The target is a carrier domain-containing protein from Lactobacillaceae.

Target sequence: MMNHTLDFLKNKLLDLGIEEEEIQENSTLAELMLDSTEKVDITLAIKEEFGVTVSLDDDNLTLLKLAKIIDGGQKNE

Starting nanobody, numbered sequentially along the chain: DVQLVESGGGLVQPGGSLRLSCAASESISGIRAIAWYRQGPGEQRELVAVIWSSGGTRYADSVKGRFTISRDNAKNMVYLLMSNLRPEDTAVYYCNRGPNAPWGQGTQVTVSS

Here is the predicted structure of the unmutated complex.
């Protein structure tokens, strides 16, 4: 069973050129070595797909935690 | 996979400088990010500096203002220029594309007090 939000995030990271072995639920944004341009691109993609504005400034966020933030934001809208 | 080979380590006195080299087996122009890591005696490996293909850089707080990462795509090289070295900078230094990519042998830097 796949989480749609996690699947979206993984596909976006793959499109940015991040290697599949680096993309895990417990991967932090720091471990993914995202630059500022990539963070903006991901933030815009999340807004477009889910209607949610998120900050990627906390490098300790994991992909799983980010997905939960996105899903929680949709709930209030 | 691109192999990355570290070199340029050695013994230096506190306050000294050293430049590490990271030689790639293939072109690095298509590699989005390359980083230097270090592992001191009995410590976990830690990220030291990142350089992106865009030319952007980021440093750990412990090395800001003292270390400079750079890349030379024509030579397939990434460098770490270390200045004002301290005993706590003593470690094996590694370059890699991410924590889950294969690790090289590293290069030993020893700062003797």

All structures here were computed models, and the binding outcomes were predicted from them rather than measured.

Round 1 made the binder edits Ser54→Ile/Ala101→Tyr. In CDR2, Ser54 grazed target Asp35, while in CDR3, Ala101 made a backbone hydrogen bond to target Glu22. The predicted effect was negative, so the starting design remained the parent. The variant had no reliable pose, and either edit could have been responsible.

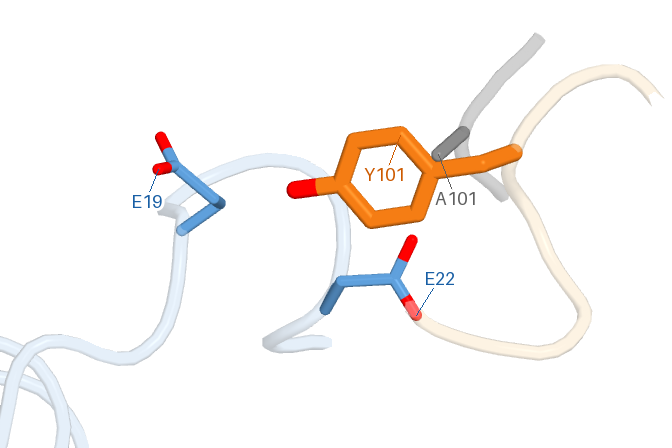
Ala101→Tyr near target Glu19 and Glu22, with the old side chain gray, the new one orange and target residues blue. Throughout, dashed lines are the polar contacts of just the one model drawn; the text counts only contacts that most of the models share.

Round 2 tried Arg32→Tyr/Pro99→Asp. Arg32, in CDR1, lay against target Ile18, hydrogen-bonded to the backbone of Leu32 and Met33, and formed a salt bridge with Glu38. Pro99, in CDR3, rested on target Glu31. The pair was predicted to destabilize the complex. Its placement was uncertain, but removing a positive charge and adding a negative one plausibly suited this acidic surface poorly.

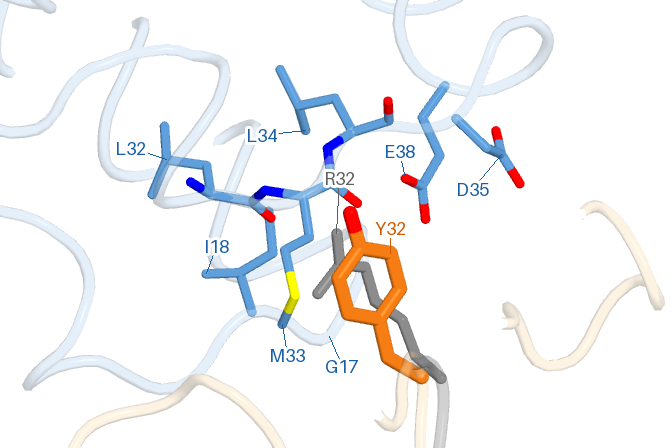
Arg32→Tyr overlaid on the parent's pose, with target Ile18, Leu32, Met33 and Glu38.

In round 3, Ala33→Tyr enlarged a CDR1 residue that only brushed target Met33. This edit had a negative predicted effect. No dependable pose emerged; the ring may have been too large for the space beside the methionine.

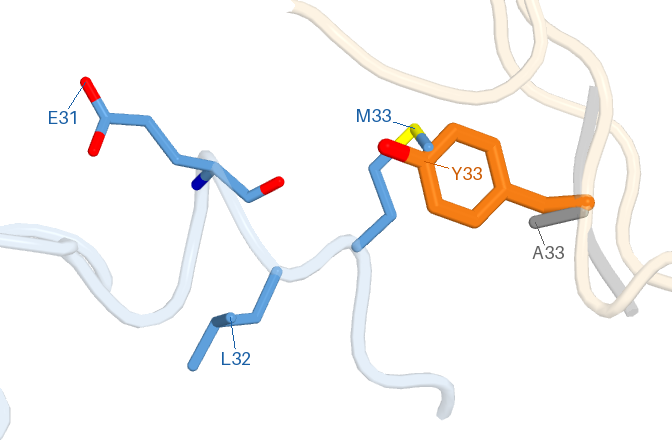
Ala33→Tyr overlaid on the parent's pose, near target Glu31, Leu32 and Met33.

Round 4 combined Arg58→Glu/Gly98→Asn. Arg58, in CDR2, formed a salt bridge with target Asp59 but also sat near the like-charged Lys39. Gly98, in CDR3, lightly touched target Glu22 and Met33. Together the edits were predicted to destabilize the complex, and the binding geometry was unresolved. Glutamate could have repelled Asp59, or asparagine could have crowded the loop.

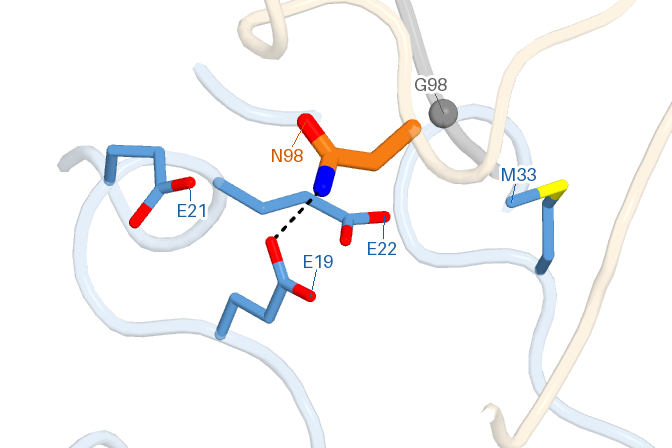
Gly98→Asn near target Glu19, Glu21, Glu22 and Met33.

Round 5 tested Arg32→Tyr/Gly98→Tyr, replacing the arginine paired with target Glu38 and the glycine beside target Glu22 and Met33. The predicted effect was negative. With no trustworthy pose the cause remained open, although tyrosine could preserve neither the arginine's salt bridge nor the glycine's flexibility.

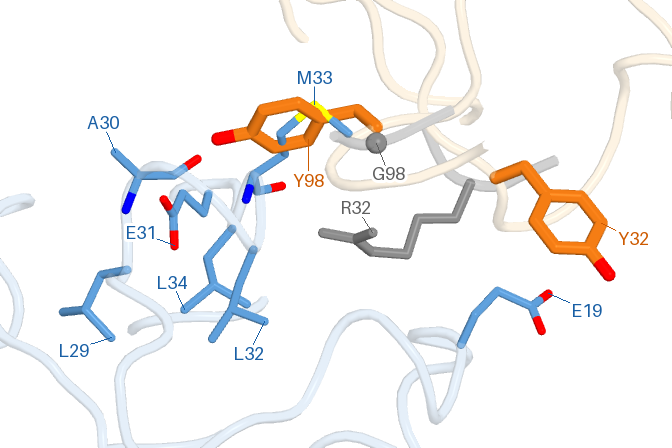
Arg32→Tyr/Gly98→Tyr overlaid on the parent's pose, with target Glu19, Glu31, Leu32 and Met33.

Round 6 introduced Ala35→Gln in CDR1, where the alanine made glancing contact with target Met33. Glutamine was predicted to destabilize the complex. The variant could not be placed with confidence, and a longer side chain may simply have lacked room.

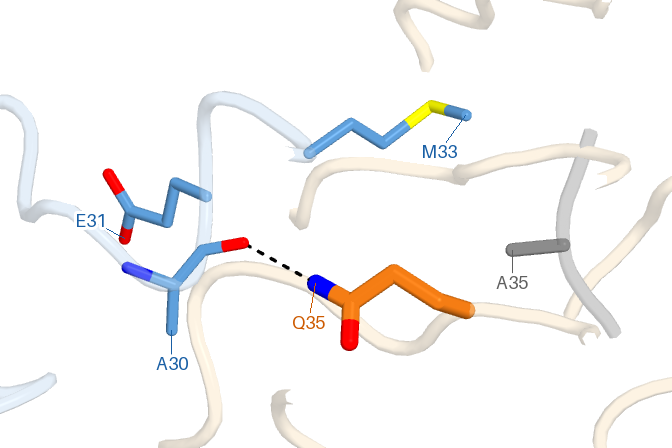
Ala35→Gln near target Ala30, Glu31 and Met33.

Round 7 changed two CDR3 neighbors, Pro99→Gly/Asn100→Asp. Pro99 leaned on target Glu31, while Asn100 packed against target Glu21 and Glu22 and hydrogen-bonded to both. The predicted effect was negative, and no clear pose was found. Glycine may have loosened the loop, and aspartate would have brought negative charge close to two glutamates.

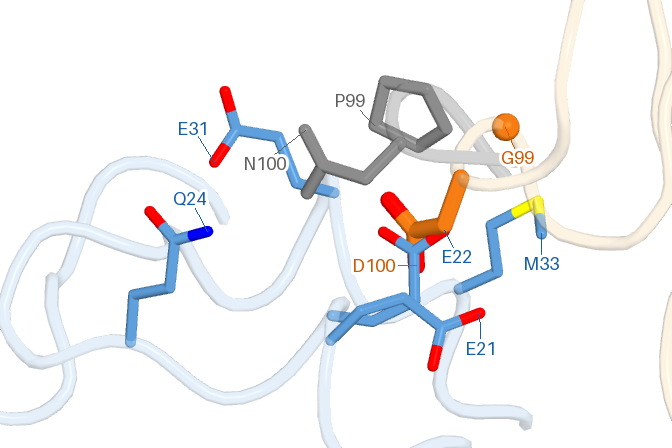
Pro99→Gly/Asn100→Asp overlaid on the parent's pose, with target Glu21, Glu22 and Glu31.

In round 8 the edits were Val50→Thr/Gly98→Ala. Val50, in CDR2, packed against target Met33, which Gly98 also skimmed. This combination was predicted to destabilize the complex. The model gave no firm arrangement, but a hydroxyl at 50 may have been a poor partner for methionine, or even a methyl at 98 may have been too much.

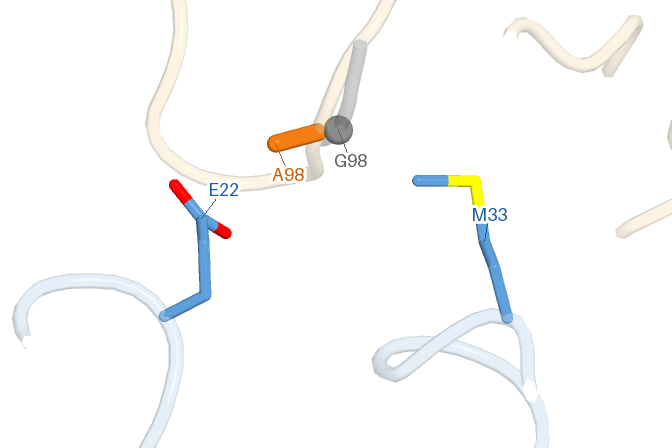
Gly98→Ala near target Glu22 and Met33.

Round 9 paired Arg97→Ser/Asn100→Asp in CDR3. Arg97 formed a salt bridge with target Glu19, and Asn100 engaged target Glu21 and Glu22. The predicted effect was negative. Although the pose was uncertain, both edits made the loop more negative, which probably worked against it beside these glutamates.

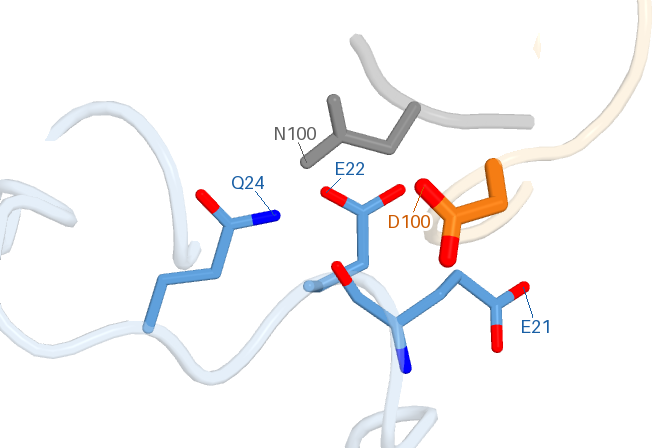
Asn100→Asp overlaid on the parent's pose, near target Glu21, Glu22 and Gln24.

Round 10 tried Ala35→Phe, at the alanine just touching target Met33. Phenylalanine was predicted to destabilize the complex and yielded no reliable pose. Since polar glutamine had also fared poorly here, size seemed a likelier problem than polarity.

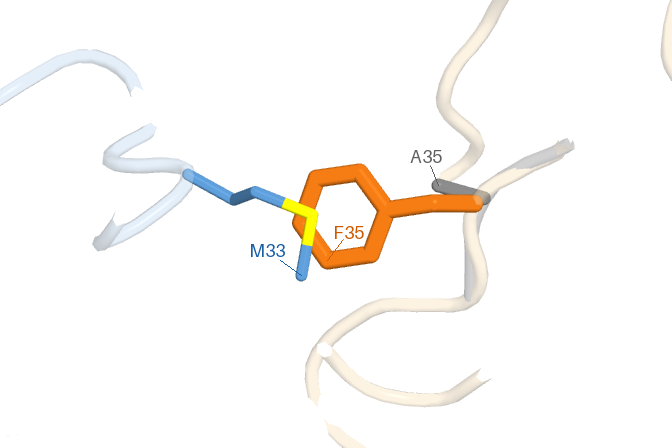
Ala35→Phe overlaid on the parent's pose, beside target Met33.

Round 11 made Arg58→Thr/Asn100→Tyr. Arg58 lay near both Asp59 and Lys39 of the target, and Asn100 bonded to target Glu21 and Glu22. The predicted effect was positive, and this variant became the parent. Thr58 had no persistent target contact, giving up the salt bridge along with the possible repulsion. Tyr100 lost the contacts with Glu21 but kept the backbone hydrogen bond to Glu22 and packed against Glu22 and target Gln24. The ring's broader surface may have helped, though the two contributions could not be separated.

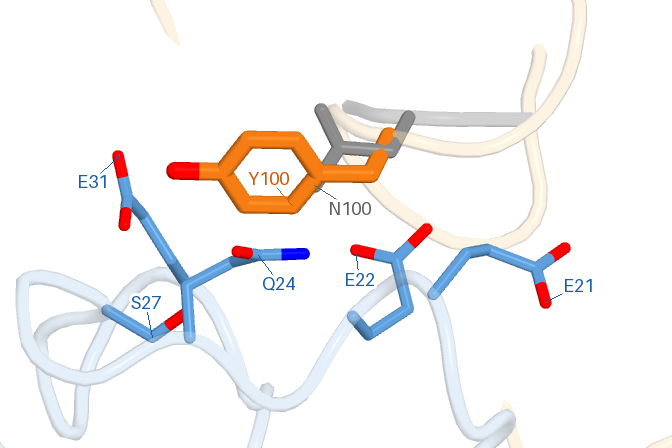
Asn100→Tyr among target Glu21, Glu22, Gln24 and Glu31.

Round 12 tested Arg97→Tyr/Tyr100→Asn. Arg97 paired with target Glu19, and Tyr100 lay across target Glu22 and Gln24. These edits were predicted to destabilize the complex greatly. No credible pose remained, perhaps because the salt bridge and the ring's packing were given up together.

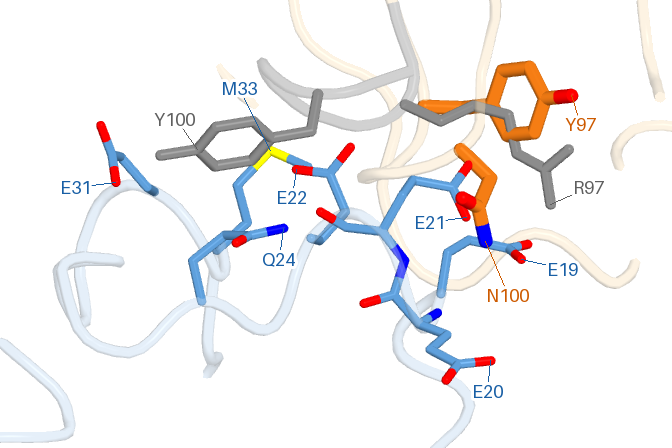
Arg97→Tyr/Tyr100→Asn overlaid on the parent's pose, with target Glu19, Glu22 and Gln24.

In round 13, Ala35→Lys/Tyr100→His replaced the alanine at the edge of target Met33 and the tyrosine against target Glu22 and Gln24. The predicted effect was negative, with the geometry left unclear. A third large residue at 35 faring poorly was consistent with crowding, but histidine's shorter reach at 100 could also have mattered.

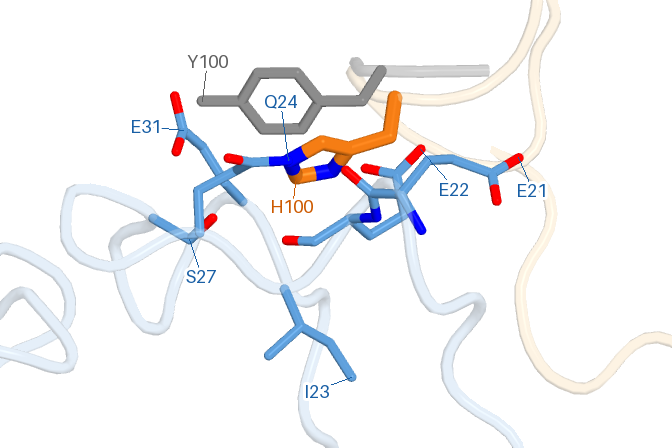
Tyr100→His overlaid on the parent's pose, near target Glu22, Gln24 and Glu31.

Round 14 introduced Ala101→His, where alanine offered only its backbone hydrogen bond to target Glu22. This single edit was predicted to stabilize the complex greatly and was carried forward. His101 kept that bond, added another hydrogen bond to Glu22, and packed against target Glu19, Glu21 and Glu22. Binder Ala33 also settled against target Met33. A compact ring able to donate hydrogen bonds likely suited the glutamate cluster. Tyrosine here, in round 1, had come with another edit and a different parent, so it was no direct comparison.

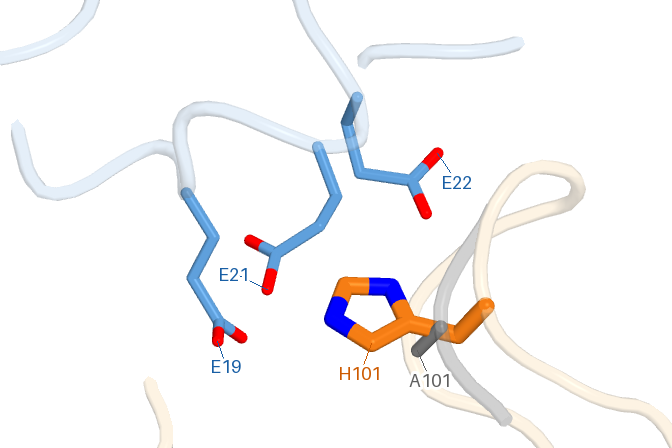
Ala101→His among target Glu19, Glu21 and Glu22.

Round 15 combined Ala33→Val/Val50→Ile, at two binder residues that both packed against target Met33. The predicted effect was positive, and both edits entered the parent. Val33 and Ile50 kept the same partner, so no new contact explained the gain. Modest hydrophobic growth may have filled the space around the methionine, where tyrosine at 33 had perhaps overfilled it. Neither edit was tested alone.

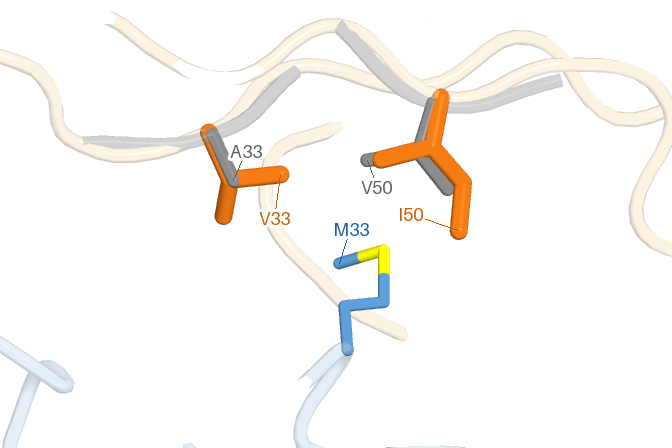
Ala33→Val/Val50→Ile around target Met33.

Round 16 made Tyr100→Leu. In this parent, Tyr100 packed against target Glu22 and Gln24, made a backbone hydrogen bond to Glu22, and also hydrogen-bonded to target Glu31. Leucine was predicted to destabilize the complex by a large margin. It retained only the packing on Glu22. Neighboring His101 lost its packing on target Glu21 and its backbone bond to Glu22, while binder Trp52 gained contact with target Leu34. Tyrosine's long ring and hydroxyl therefore seemed to hold this part of CDR3 in place.

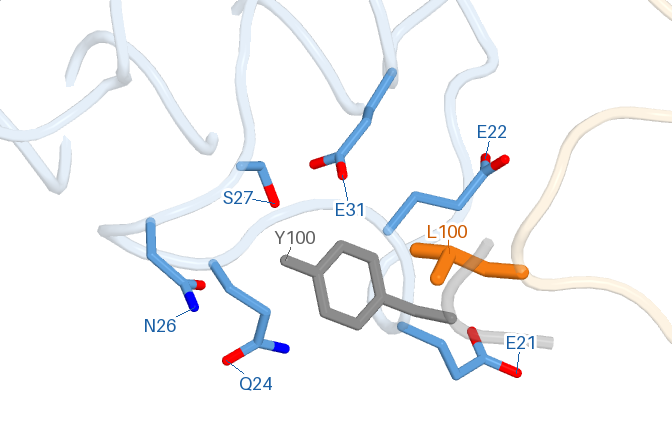
Tyr100→Leu near target Glu21, Glu22, Gln24 and Glu31.

Round 17 tried Ser54→Tyr, at a serine that had no lasting target contact in this parent. The predicted effect was essentially neutral, and the parent was kept. Tyr54 formed a hydrogen bond with target Asp35, but a bond at the rim may have gained little over the bonds to water it replaced.

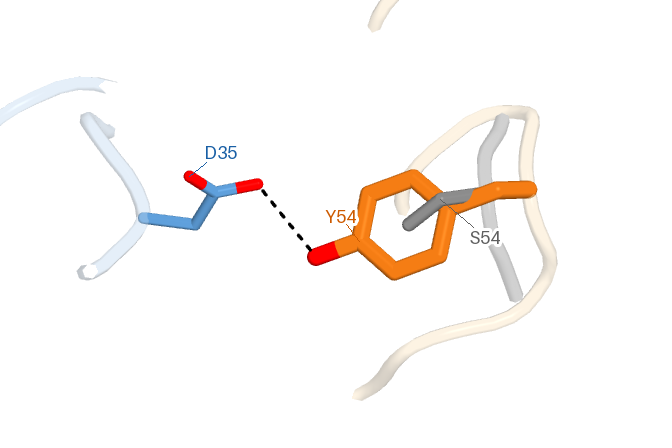
Ser54→Tyr beside target Asp35.

The best design was the parent from round 15, carrying Ala33→Val/Val50→Ile/Arg58→Thr/Asn100→Tyr/Ala101→His. It was predicted to form a far more stable complex than the starting design, with moderate confidence in the modeled interface.

Final sequence: DVQLVESGGGLVQPGGSLRLSCAASESISGIRVIAWYRQGPGEQRELVAIIWSSGGTTYADSVKGRFTISRDNAKNMVYLLMSNLRPEDTAVYYCNRGPYHPWGQGTQVTVSS

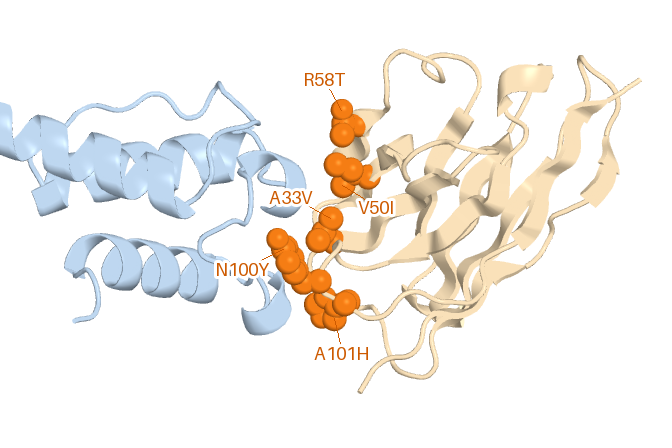
The final complex, with the target pale blue, the binder pale orange and side chains differing from the start as orange spheres.

Overall, the predictions favored a binder that enclosed target Met33 and met the surrounding glutamates with positive or hydrogen-bonding side chains. Binder Val33, Ile50 and Trp52 supplied the hydrophobic packing around Met33, with Trp52 also bonding to its backbone. Binder Arg32 and Arg97 paired with target Glu38 and Glu19, and Pro99 rested on target Glu31. Every variant replacing one of those three fared worse, though always with a second edit present. The clearest single-edit evidence favored histidine at 101, against target Glu19, Glu21 and Glu22, and tyrosine at 100, spanning target Glu22, Gln24 and Glu31.

The predictions disfavored leucine at binder position 100, tyrosine at 33 and larger residues in place of Ala35. On the weaker evidence of paired edits, they also argued against replacing Gly98 or adding acidic residues to CDR3. The salt bridge from position 58 appeared dispensable, and an extra hydrogen bond from position 54 brought no clear predicted benefit.